# An antibody Fv against a DNA ligase BRCT domain

The target was the BRCT domain of DNA ligase from Ureaplasma parvum serovar 3: NIIDEYKNKTFVITGSFSISRDEIKTILEKYYHAKVKNSVSKKTDYVLVGTEAGTKLEKAKLLGVKIIENEFWKKDNNF

The starting Fv was: VH: QVQLQESGPGLVKPSQTLSLTCSFSGFSIDTPGSSSGWIRQPSGKGLEWLAHITGDGDTYYNPSLKSRLTISKDTSKNQVSLKITSVTAADTAVYFCAHKTASGLGPTYWGQGTLVTVSS VL: DIQMTQSTSSLSASVGDRVTITCRASQSIIFPLNWYQQKPGKAVKLLIYYAELLQSGVPSRFSGSGSGTDYTLTISSLQQEDFATYFCQQIYSLPVTFGQGTKLEIK

Predicted complex (target, then binder):
Amino acid sequence: NIIDEYKNKTFVITGSFSISRDEIKTILEKYYHAKVKNSVSKKTDYVLVGTEAGTKLEKAKLLGVKIIENEFWKKDNNF
Amino acid sequence: QVQLQESGPGLVKPSQTLSLTCSFSGFSIDTPGSSSGWIRQPSGKGLEWLAHITGDGDTYYNPSLKSRLTISKDTSKNQVSLKITSVTAADTAVYFCAHKTASGLGPTYWGQGTLVTVSS
Amino acid sequence: DIQMTQSTSSLSASVGDRVTITCRASQSIIFPLNWYQQKPGKAVKLLIYYAELLQSGVPSRFSGSGSGTDYTLTISSLQQEDFATYFCQQIYSLPVTFGQGTKLEIK
């Protein structure tokens, strides 16, 4: 279950998405019960990567932090 | 300015095929990640999703009506069409077209709806 | 299939009232719940998406909340233009389903 997977996990957001970073933070914190931080560390569980991602993506790769490239809160086949 | 306009027959006899067309202006129905589709509302009742088609051409149908529904799009006219075969009185409803933008989390734009009555 | 139930089919209120409309899903929907406003002769209008995020151009007196199976739409101070029918929608799984609607009427 995706809610259980992300509960209490630490996310860093980088790059651009279809909705604003503040909206993504709200979704992650209120609905997934996750934590959102501004910088990548070894304690970061996931880096959420949008388009034109910056240096946070490179730091995630160096530290071995798991990368998520999809907007999992959207369902591509919804209406 | 975004506009959606339904066009339909008004009156259809039982057992015939109902055809509806939605004309879109202000955006392209082919935009990747977007979807366009149909929702209906029988008098005094709730809304029922029928079908939608994505900008890339994938189609999705309500399984309760799937064998009777066909959704298609005409890119050159920026139009989406729905056919419902073998209609009965239960298909009498206001039919809405709607559009979900690529960035949207549900259909943001809706037409005004067109009433279709199935009657002998 | 996930059924959406709006237990109140109509609700009477006066301008200035705080109004709450409820919606229950037959099983947990992981957040993608929308609220729509329907007025006769007008296009349906998206108000709230993802349970609580306000659609652009919608007045701040509208708010949404909830999670799991129980969701609410709140109008903090009812205006004349808010008399309409309100629908919830889940887009978590196909088939996409709507609540049957709550008609908000002048008292």

The site had a helical face, including target Glu23, Thr26, Ile27, Lys30 and Tyr31, and a loop region comprising Ser18, Ile19 and the tail from Trp73 to Phe79. The light chain covered the helical face, and both chains met around the tail. Numbering is sequential along each chain and follows no antibody scheme. All structures and binding outcomes here were computed, and none was checked by experiment.

## CDR-L2 and the contacts along the tail

The starting Fv served as the template, the best design so far. The first variant carried light-chain p.Tyr50Trp, at a CDR-L2 tyrosine lying against target Ile27, Tyr31 and Trp73. Predicted affinity was roughly maintained, and the template was kept. The indole could not be placed reliably, though the position seemed to tolerate a larger aromatic ring.

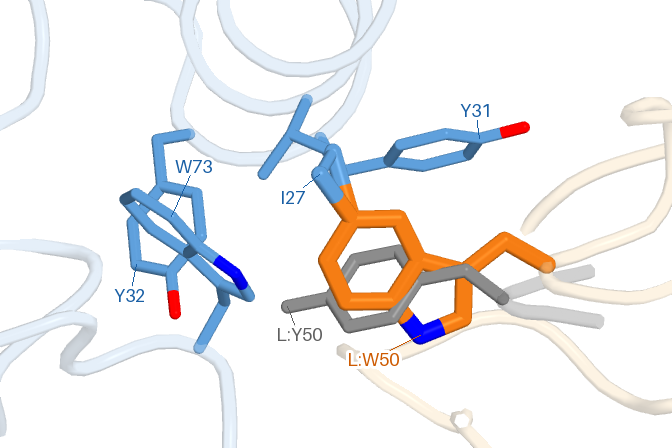
Light-chain p.Tyr50Trp is shown with the old side chain in gray, the new in orange, and target Ile27, Tyr31, Tyr32 and Trp73 in blue. Only one of the repeated predictions is pictured each time, with dashes for its possible hydrogen bonds; a bond that most other predictions lack is treated as absent in the text.

Heavy-chain p.His52Val came with light-chain p.Glu52Asn. The CDR-H2 histidine hydrogen-bonded to the target's Asn77 backbone and touched Phe79, while the CDR-L2 glutamate formed a salt bridge with target Lys30 and leaned on Tyr31. The pair seemed to leave predicted affinity lower. No dependable pose emerged, but valine's side chain cannot hydrogen-bond and asparagine has no charge, so either could have cost a polar contact.

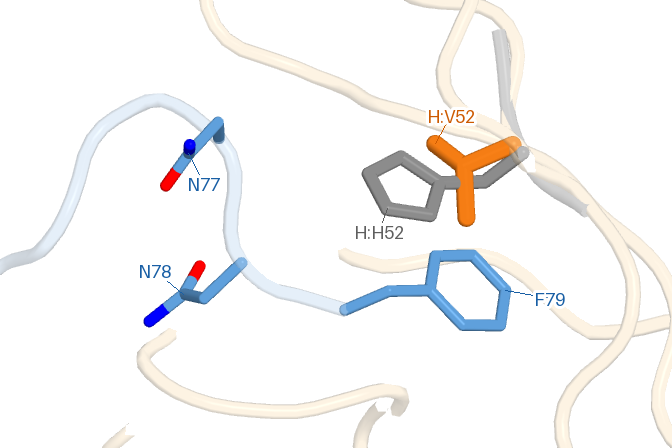
Heavy-chain p.His52Val is overlaid on the template's pose beside target Asn77, Asn78 and Phe79.

Heavy-chain p.Leu105Trp and light-chain p.Phe31Ile replaced a CDR-H3 leucine that grazed target Trp73 and Lys74 and a CDR-L1 phenylalanine resting on target Tyr32. With these mutations, the modelled complex weakened. The new contacts were uncertain, leaving crowding by the tryptophan and loss of aromatic packing both plausible.

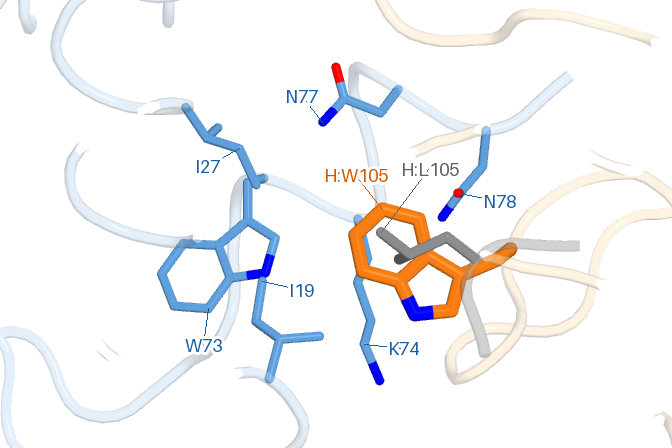
Heavy-chain p.Leu105Trp appears with target Ile19, Ile27, Trp73, Lys74, Asn77 and Asn78.

Light-chain p.Gln89Leu changed a CDR-L3 glutamine hydrogen-bonded to the backbone of target Phe79. Built into the template, the mutation loosened predicted binding. Leucine's position was unresolved, but a hydrocarbon in place of the amide would probably have left that backbone group without a partner.

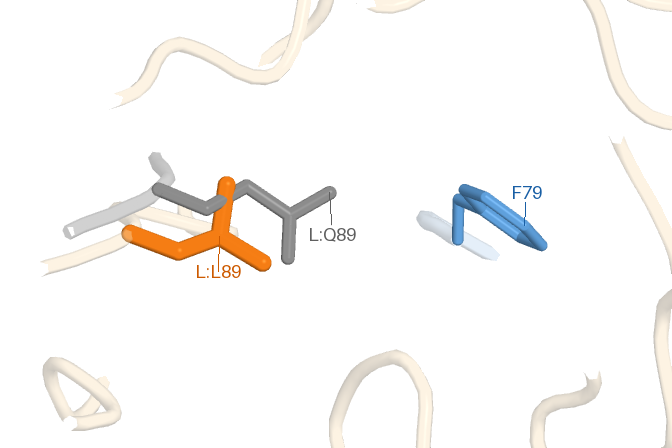
Light-chain p.Gln89Leu is drawn beside target Phe79.

Heavy-chain p.Ser35His enlarged a CDR-H1 serine that also touched target Phe79. The modelled complex suggested essentially unchanged binding, and the serine stayed. Histidine kept that contact and reached target Asp76 as well, so the extra surface apparently bought little.

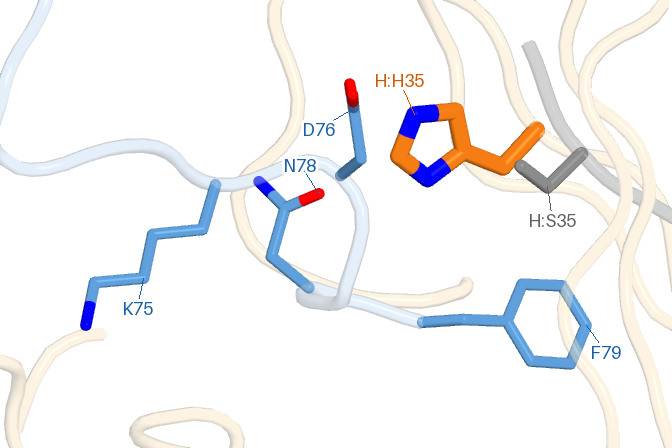
Heavy-chain p.Ser35His is shown with target Lys75, Asp76, Asn78 and Phe79.

## The light-chain aromatics and CDR-H3

Light-chain p.Phe31Ile and p.Tyr50His together altered the phenylalanine on target Tyr32 and the tyrosine on target Ile27, Tyr31 and Trp73. The predicted consequence for complex formation was a loss. Neither replacement could be located with confidence, but smaller side chains, one of them more polar, may have covered this hydrophobic patch less well.

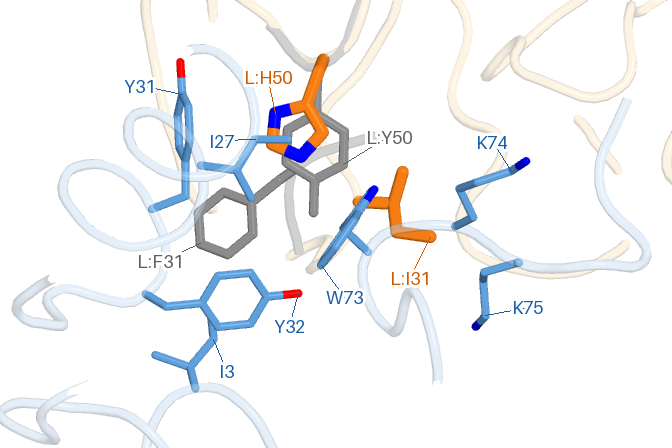
Light-chain p.Phe31Ile and p.Tyr50His are overlaid on the template's pose near target Ile3, Ile27, Tyr31, Tyr32 and Trp73.

Heavy-chain p.Ser103Tyr put a ring where a small CDR-H3 residue met target Ser18. Relative to the template, computed affinity decreased. The geometry remained uncertain, although a shortage of room against the target loop would explain the result.

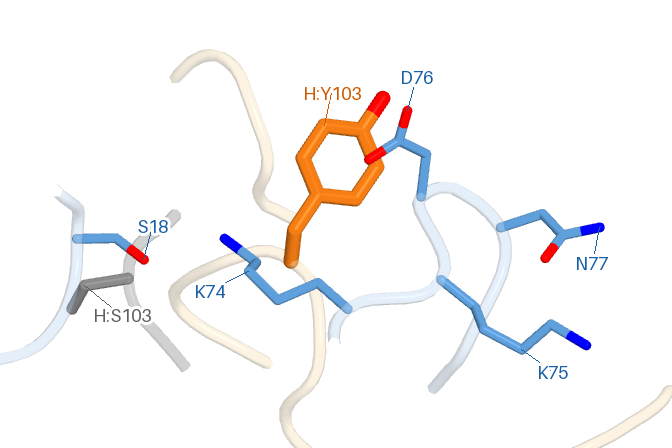
Heavy-chain p.Ser103Tyr is superimposed on the template's pose with target Ser18 and Lys74 through Asn77.

Heavy-chain p.Ser103Phe and light-chain p.Gln89Ser changed that same serine beside target Ser18 and the glutamine bonded to the target's Phe79 backbone. They appeared to leave predicted affinity lower, again without a trustworthy pose. Both may have contributed: phenylalanine is nearly as bulky as tyrosine, and serine was probably too short to make glutamine's hydrogen bond.

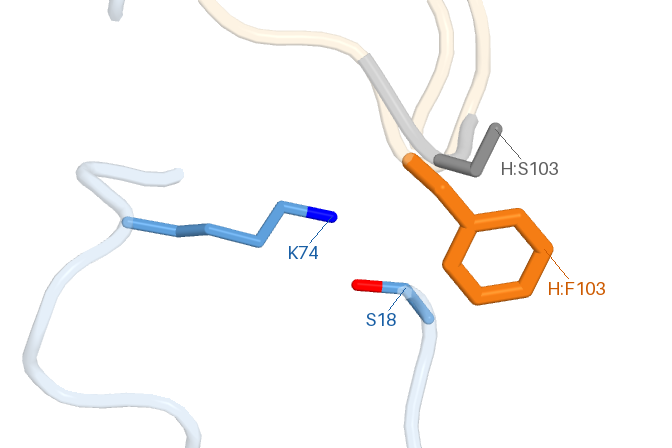
Heavy-chain p.Ser103Phe is laid onto the template's pose near target Ser18 and Lys74.

## The light chain across helix and tail

Light-chain p.Leu53Phe and p.Leu94Asn replaced a CDR-L2 leucine on target Glu23 and Thr26 and a CDR-L3 leucine on target Asn77. Owing to the pair, the modelled complex strengthened, and this variant became the template. The phenylalanine kept the helix contacts and added target Ile27, while the asparagine hydrogen-bonded to target Asn78.

Target Asn78 also gained hydrogen bonds with heavy-chain Lys100 and the backbone of light-chain Ile91, and traded packing against that isoleucine for light-chain Val96. Light-chain Ala51 eased off target Tyr31. Broader helix coverage and a better polar match to the tail could each have helped, but their shares could not be separated.

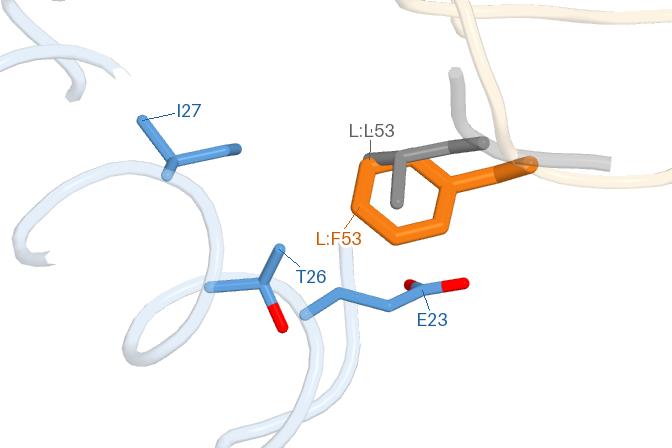
Light-chain p.Leu53Phe is shown against target Glu23, Thr26 and Ile27.

Light-chain p.Pro32Leu changed a CDR-L1 proline that only brushed target Trp73. Introduced into the new template, it tightened predicted binding and was carried forward. Leucine settled against the tryptophan, suggesting that its longer reach buried hydrophobic surface that proline had left exposed.

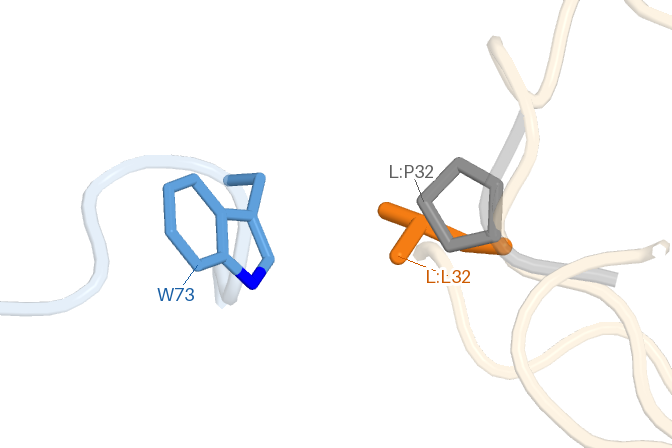
Light-chain p.Pro32Leu appears beside target Trp73.

Light-chain p.Glu52Leu was paired with light-chain p.Ile91Arg. The glutamate held target Lys30 by a salt bridge and now Tyr31 by a hydrogen bond, and the CDR-L3 isoleucine bonded to target Asn78 through its own backbone. The model suggested looser binding than the template's.

Arginine added a salt bridge to target Asp76 and hydrogen bonds to the Asn78 and Phe79 backbone, but leucine retained only packing on target Tyr31. Among other shifts, light-chain Phe31 and Leu32 left target Trp73, and heavy-chain Lys100 lost its bond to target Asn78. The arginine's new bonds apparently did not repay the missing glutamate, the rearrangement, or both.

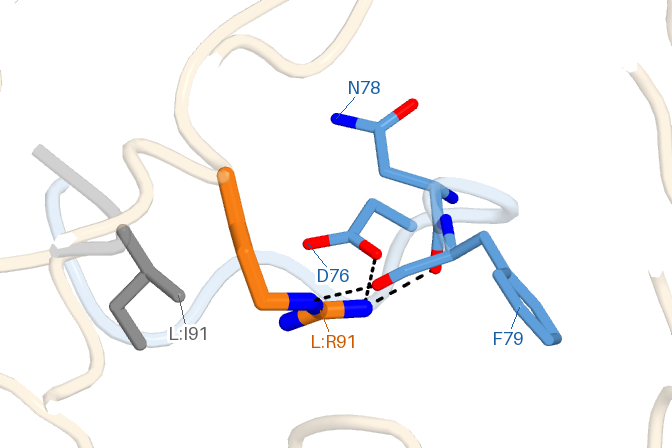
Light-chain p.Ile91Arg is drawn with target Asp76, Asn78 and Phe79.

Light-chain p.Tyr49Leu replaced a framework tyrosine that lay against target Glu23 and hydrogen-bonded to it. The computed result was a loss of binding. Leucine made no lasting contact, and neighbouring light-chain Tyr50 lost a hydrogen bond to target Trp73, although heavy-chain Leu105 picked up target Lys74. Engaging the target glutamate probably required the tyrosine's length and hydroxyl.

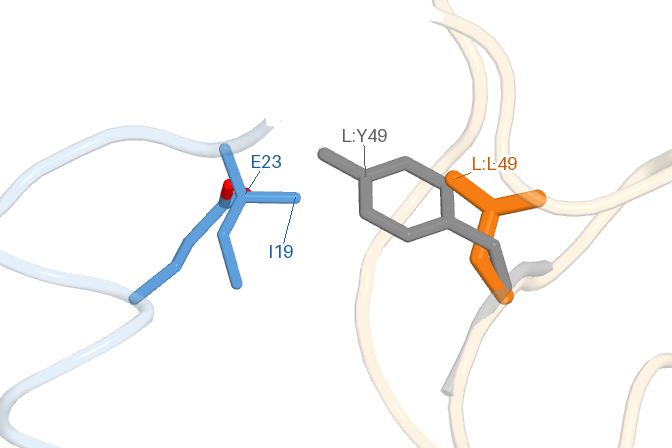
Light-chain p.Tyr49Leu is shown with target Ile19 and Glu23.

Light-chain p.Ala51Val and p.Ile91Gln changed a CDR-L2 alanine that scarcely reached target Tyr31 and the isoleucine whose backbone bonded to target Asn78. Predicted affinity increased, and the variant became the template. Valine packed against target Tyr31, while glutamine kept the backbone bond, touched target Phe79 and hydrogen-bonded to its backbone.

Nearby, heavy-chain Lys100 bonded to the target's Asp76 backbone, light-chain Tyr92 bonded to target Asn78, and light-chain Val96 reached target Phe79. Some light-chain contacts with target Trp73 and Ile19 lapsed, including the packing of Leu32 on the tryptophan. A neutral amide may have suited the tail better than isoleucine or arginine, but the valine could equally have supplied the gain.

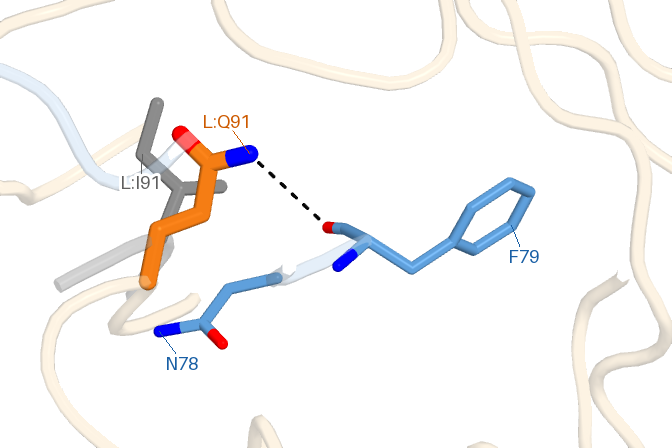
Light-chain p.Ile91Gln appears with target Asn78 and Phe79.

## The Ile27 patch and the residues around the tail

Light-chain p.Phe53Asn removed the ring spanning target Glu23, Thr26 and Ile27. This seemed to leave predicted affinity far lower. Asparagine found no stable contact, light-chain Tyr50 came off target Trp73, and heavy-chain Lys100 lost its bond to target Asp76. As a single mutation, it argued that a large nonpolar side chain here helped seat the wider interface.

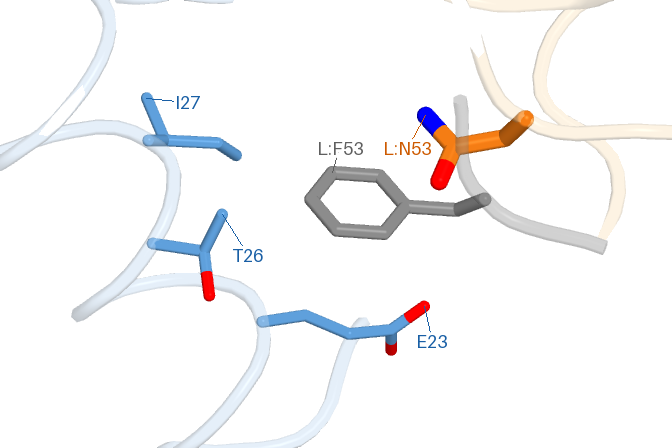
Light-chain p.Phe53Asn is drawn beside target Glu23, Thr26 and Ile27.

Light-chain p.Tyr50Trp returned alongside light-chain p.Val96Asn. The tyrosine now lay on target Ile27 and Trp73, and the CDR-L3 valine on target Asn78 and Phe79. With both changes, the modelled complex weakened greatly.

Tryptophan kept the tyrosine's contacts and added target Ile19, whereas asparagine exchanged packing on target Phe79 for a bond to its backbone. Light-chain Gln91 also stopped packing there, and heavy-chain Tyr60 and Lys100 lost hydrogen bonds to the tail. Since the tryptophan had been tolerated earlier, suspicion fell on the polar residue beside the target's phenyl ring, although the template had changed in between.

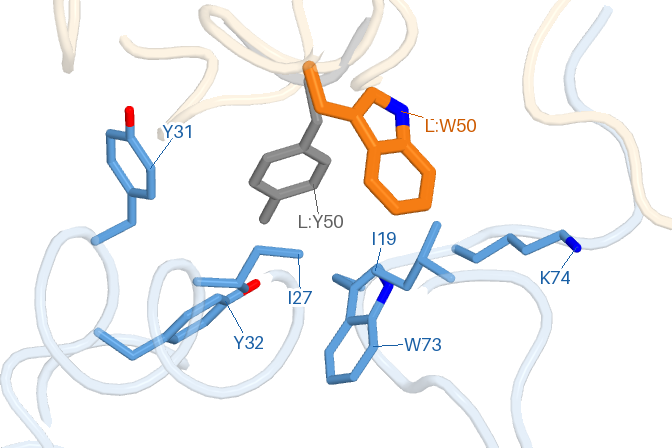
Light-chain p.Tyr50Trp is shown among target Ile19, Ile27, Tyr31, Tyr32, Trp73 and Lys74.

Heavy-chain p.Tyr60Glu and p.Leu105Met replaced a CDR-H2 tyrosine that touched and hydrogen-bonded to target Asn77 and the leucine now resting on target Ile19 and Lys74. Placed in the template, they loosened predicted binding. Methionine preserved the leucine's contacts, but glutamate made no consistent contact, and heavy-chain Lys100 and light-chain Gln91 and Tyr92 each lost some hold on the tail. Removal of the tyrosine was the likelier cause, though it was not tested alone.

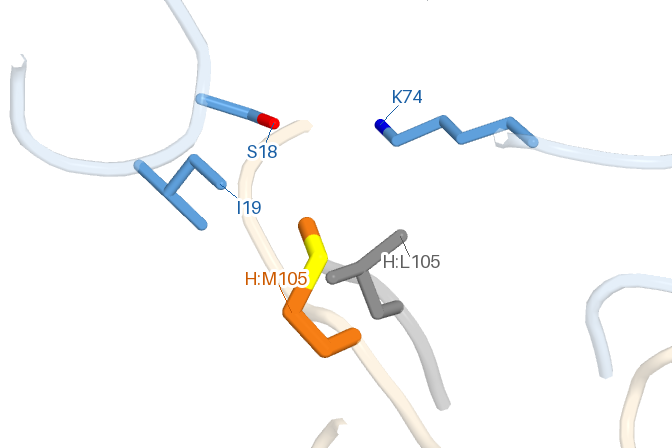
Heavy-chain p.Leu105Met appears with target Ser18, Ile19 and Lys74.

## The whole interface

The best design carried light-chain p.Pro32Leu, p.Ala51Val, p.Leu53Phe, p.Ile91Gln and p.Leu94Asn. Its interface was modelled with confidence, and it was predicted to bind far better than the starting Fv.

Its sequence was: VH: QVQLQESGPGLVKPSQTLSLTCSFSGFSIDTPGSSSGWIRQPSGKGLEWLAHITGDGDTYYNPSLKSRLTISKDTSKNQVSLKITSVTAADTAVYFCAHKTASGLGPTYWGQGTLVTVSS VL: DIQMTQSTSSLSASVGDRVTITCRASQSIIFLLNWYQQKPGKAVKLLIYYVEFLQSGVPSRFSGSGSGTDYTLTISSLQQEDFATYFCQQQYSNPVTFGQGTKLEIK

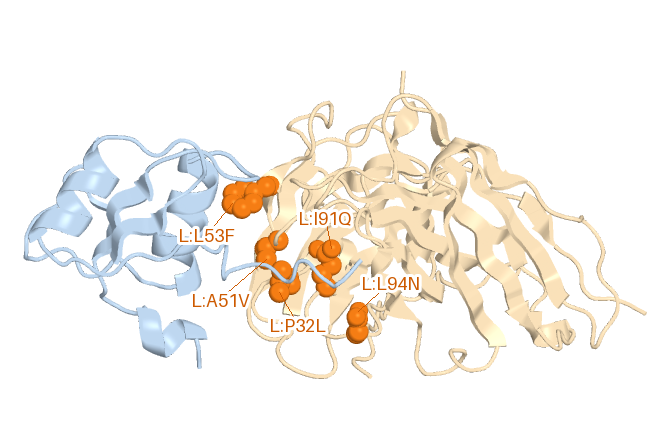
The whole final complex is shown with the target in pale blue, the binder in pale orange and the side chains that differ from the start as orange spheres.

On and beside the target's helical face, the predictions favored hydrophobic cover with polar edges. The light chain supplied the cover through Phe53, a large aromatic at position 50, Leu32 and possibly Val51. Light-chain Tyr49 and Glu52 provided partners for target Glu23 and Lys30.

At the tail, they favored enclosing target Phe79 with residues such as light-chain Val96 and heavy-chain Ile39, Trp49 and Pro107, while light-chain Gln89 and Gln91 offered neutral amides to its backbone. Heavy-chain His52, Tyr60 and Lys100 and light-chain Asn94 hydrogen-bonded along target Asp76 to Asn78.

They disfavored an aromatic ring at heavy-chain 103, a small polar residue at light-chain 53, and leucine in place of the hydrogen-bonding side chains at light-chain 49 and 89. Less directly, paired mutations warned against making light-chain 96 polar, neutralizing light-chain Glu52, or removing the rings of light-chain Phe31 and heavy-chain Tyr60.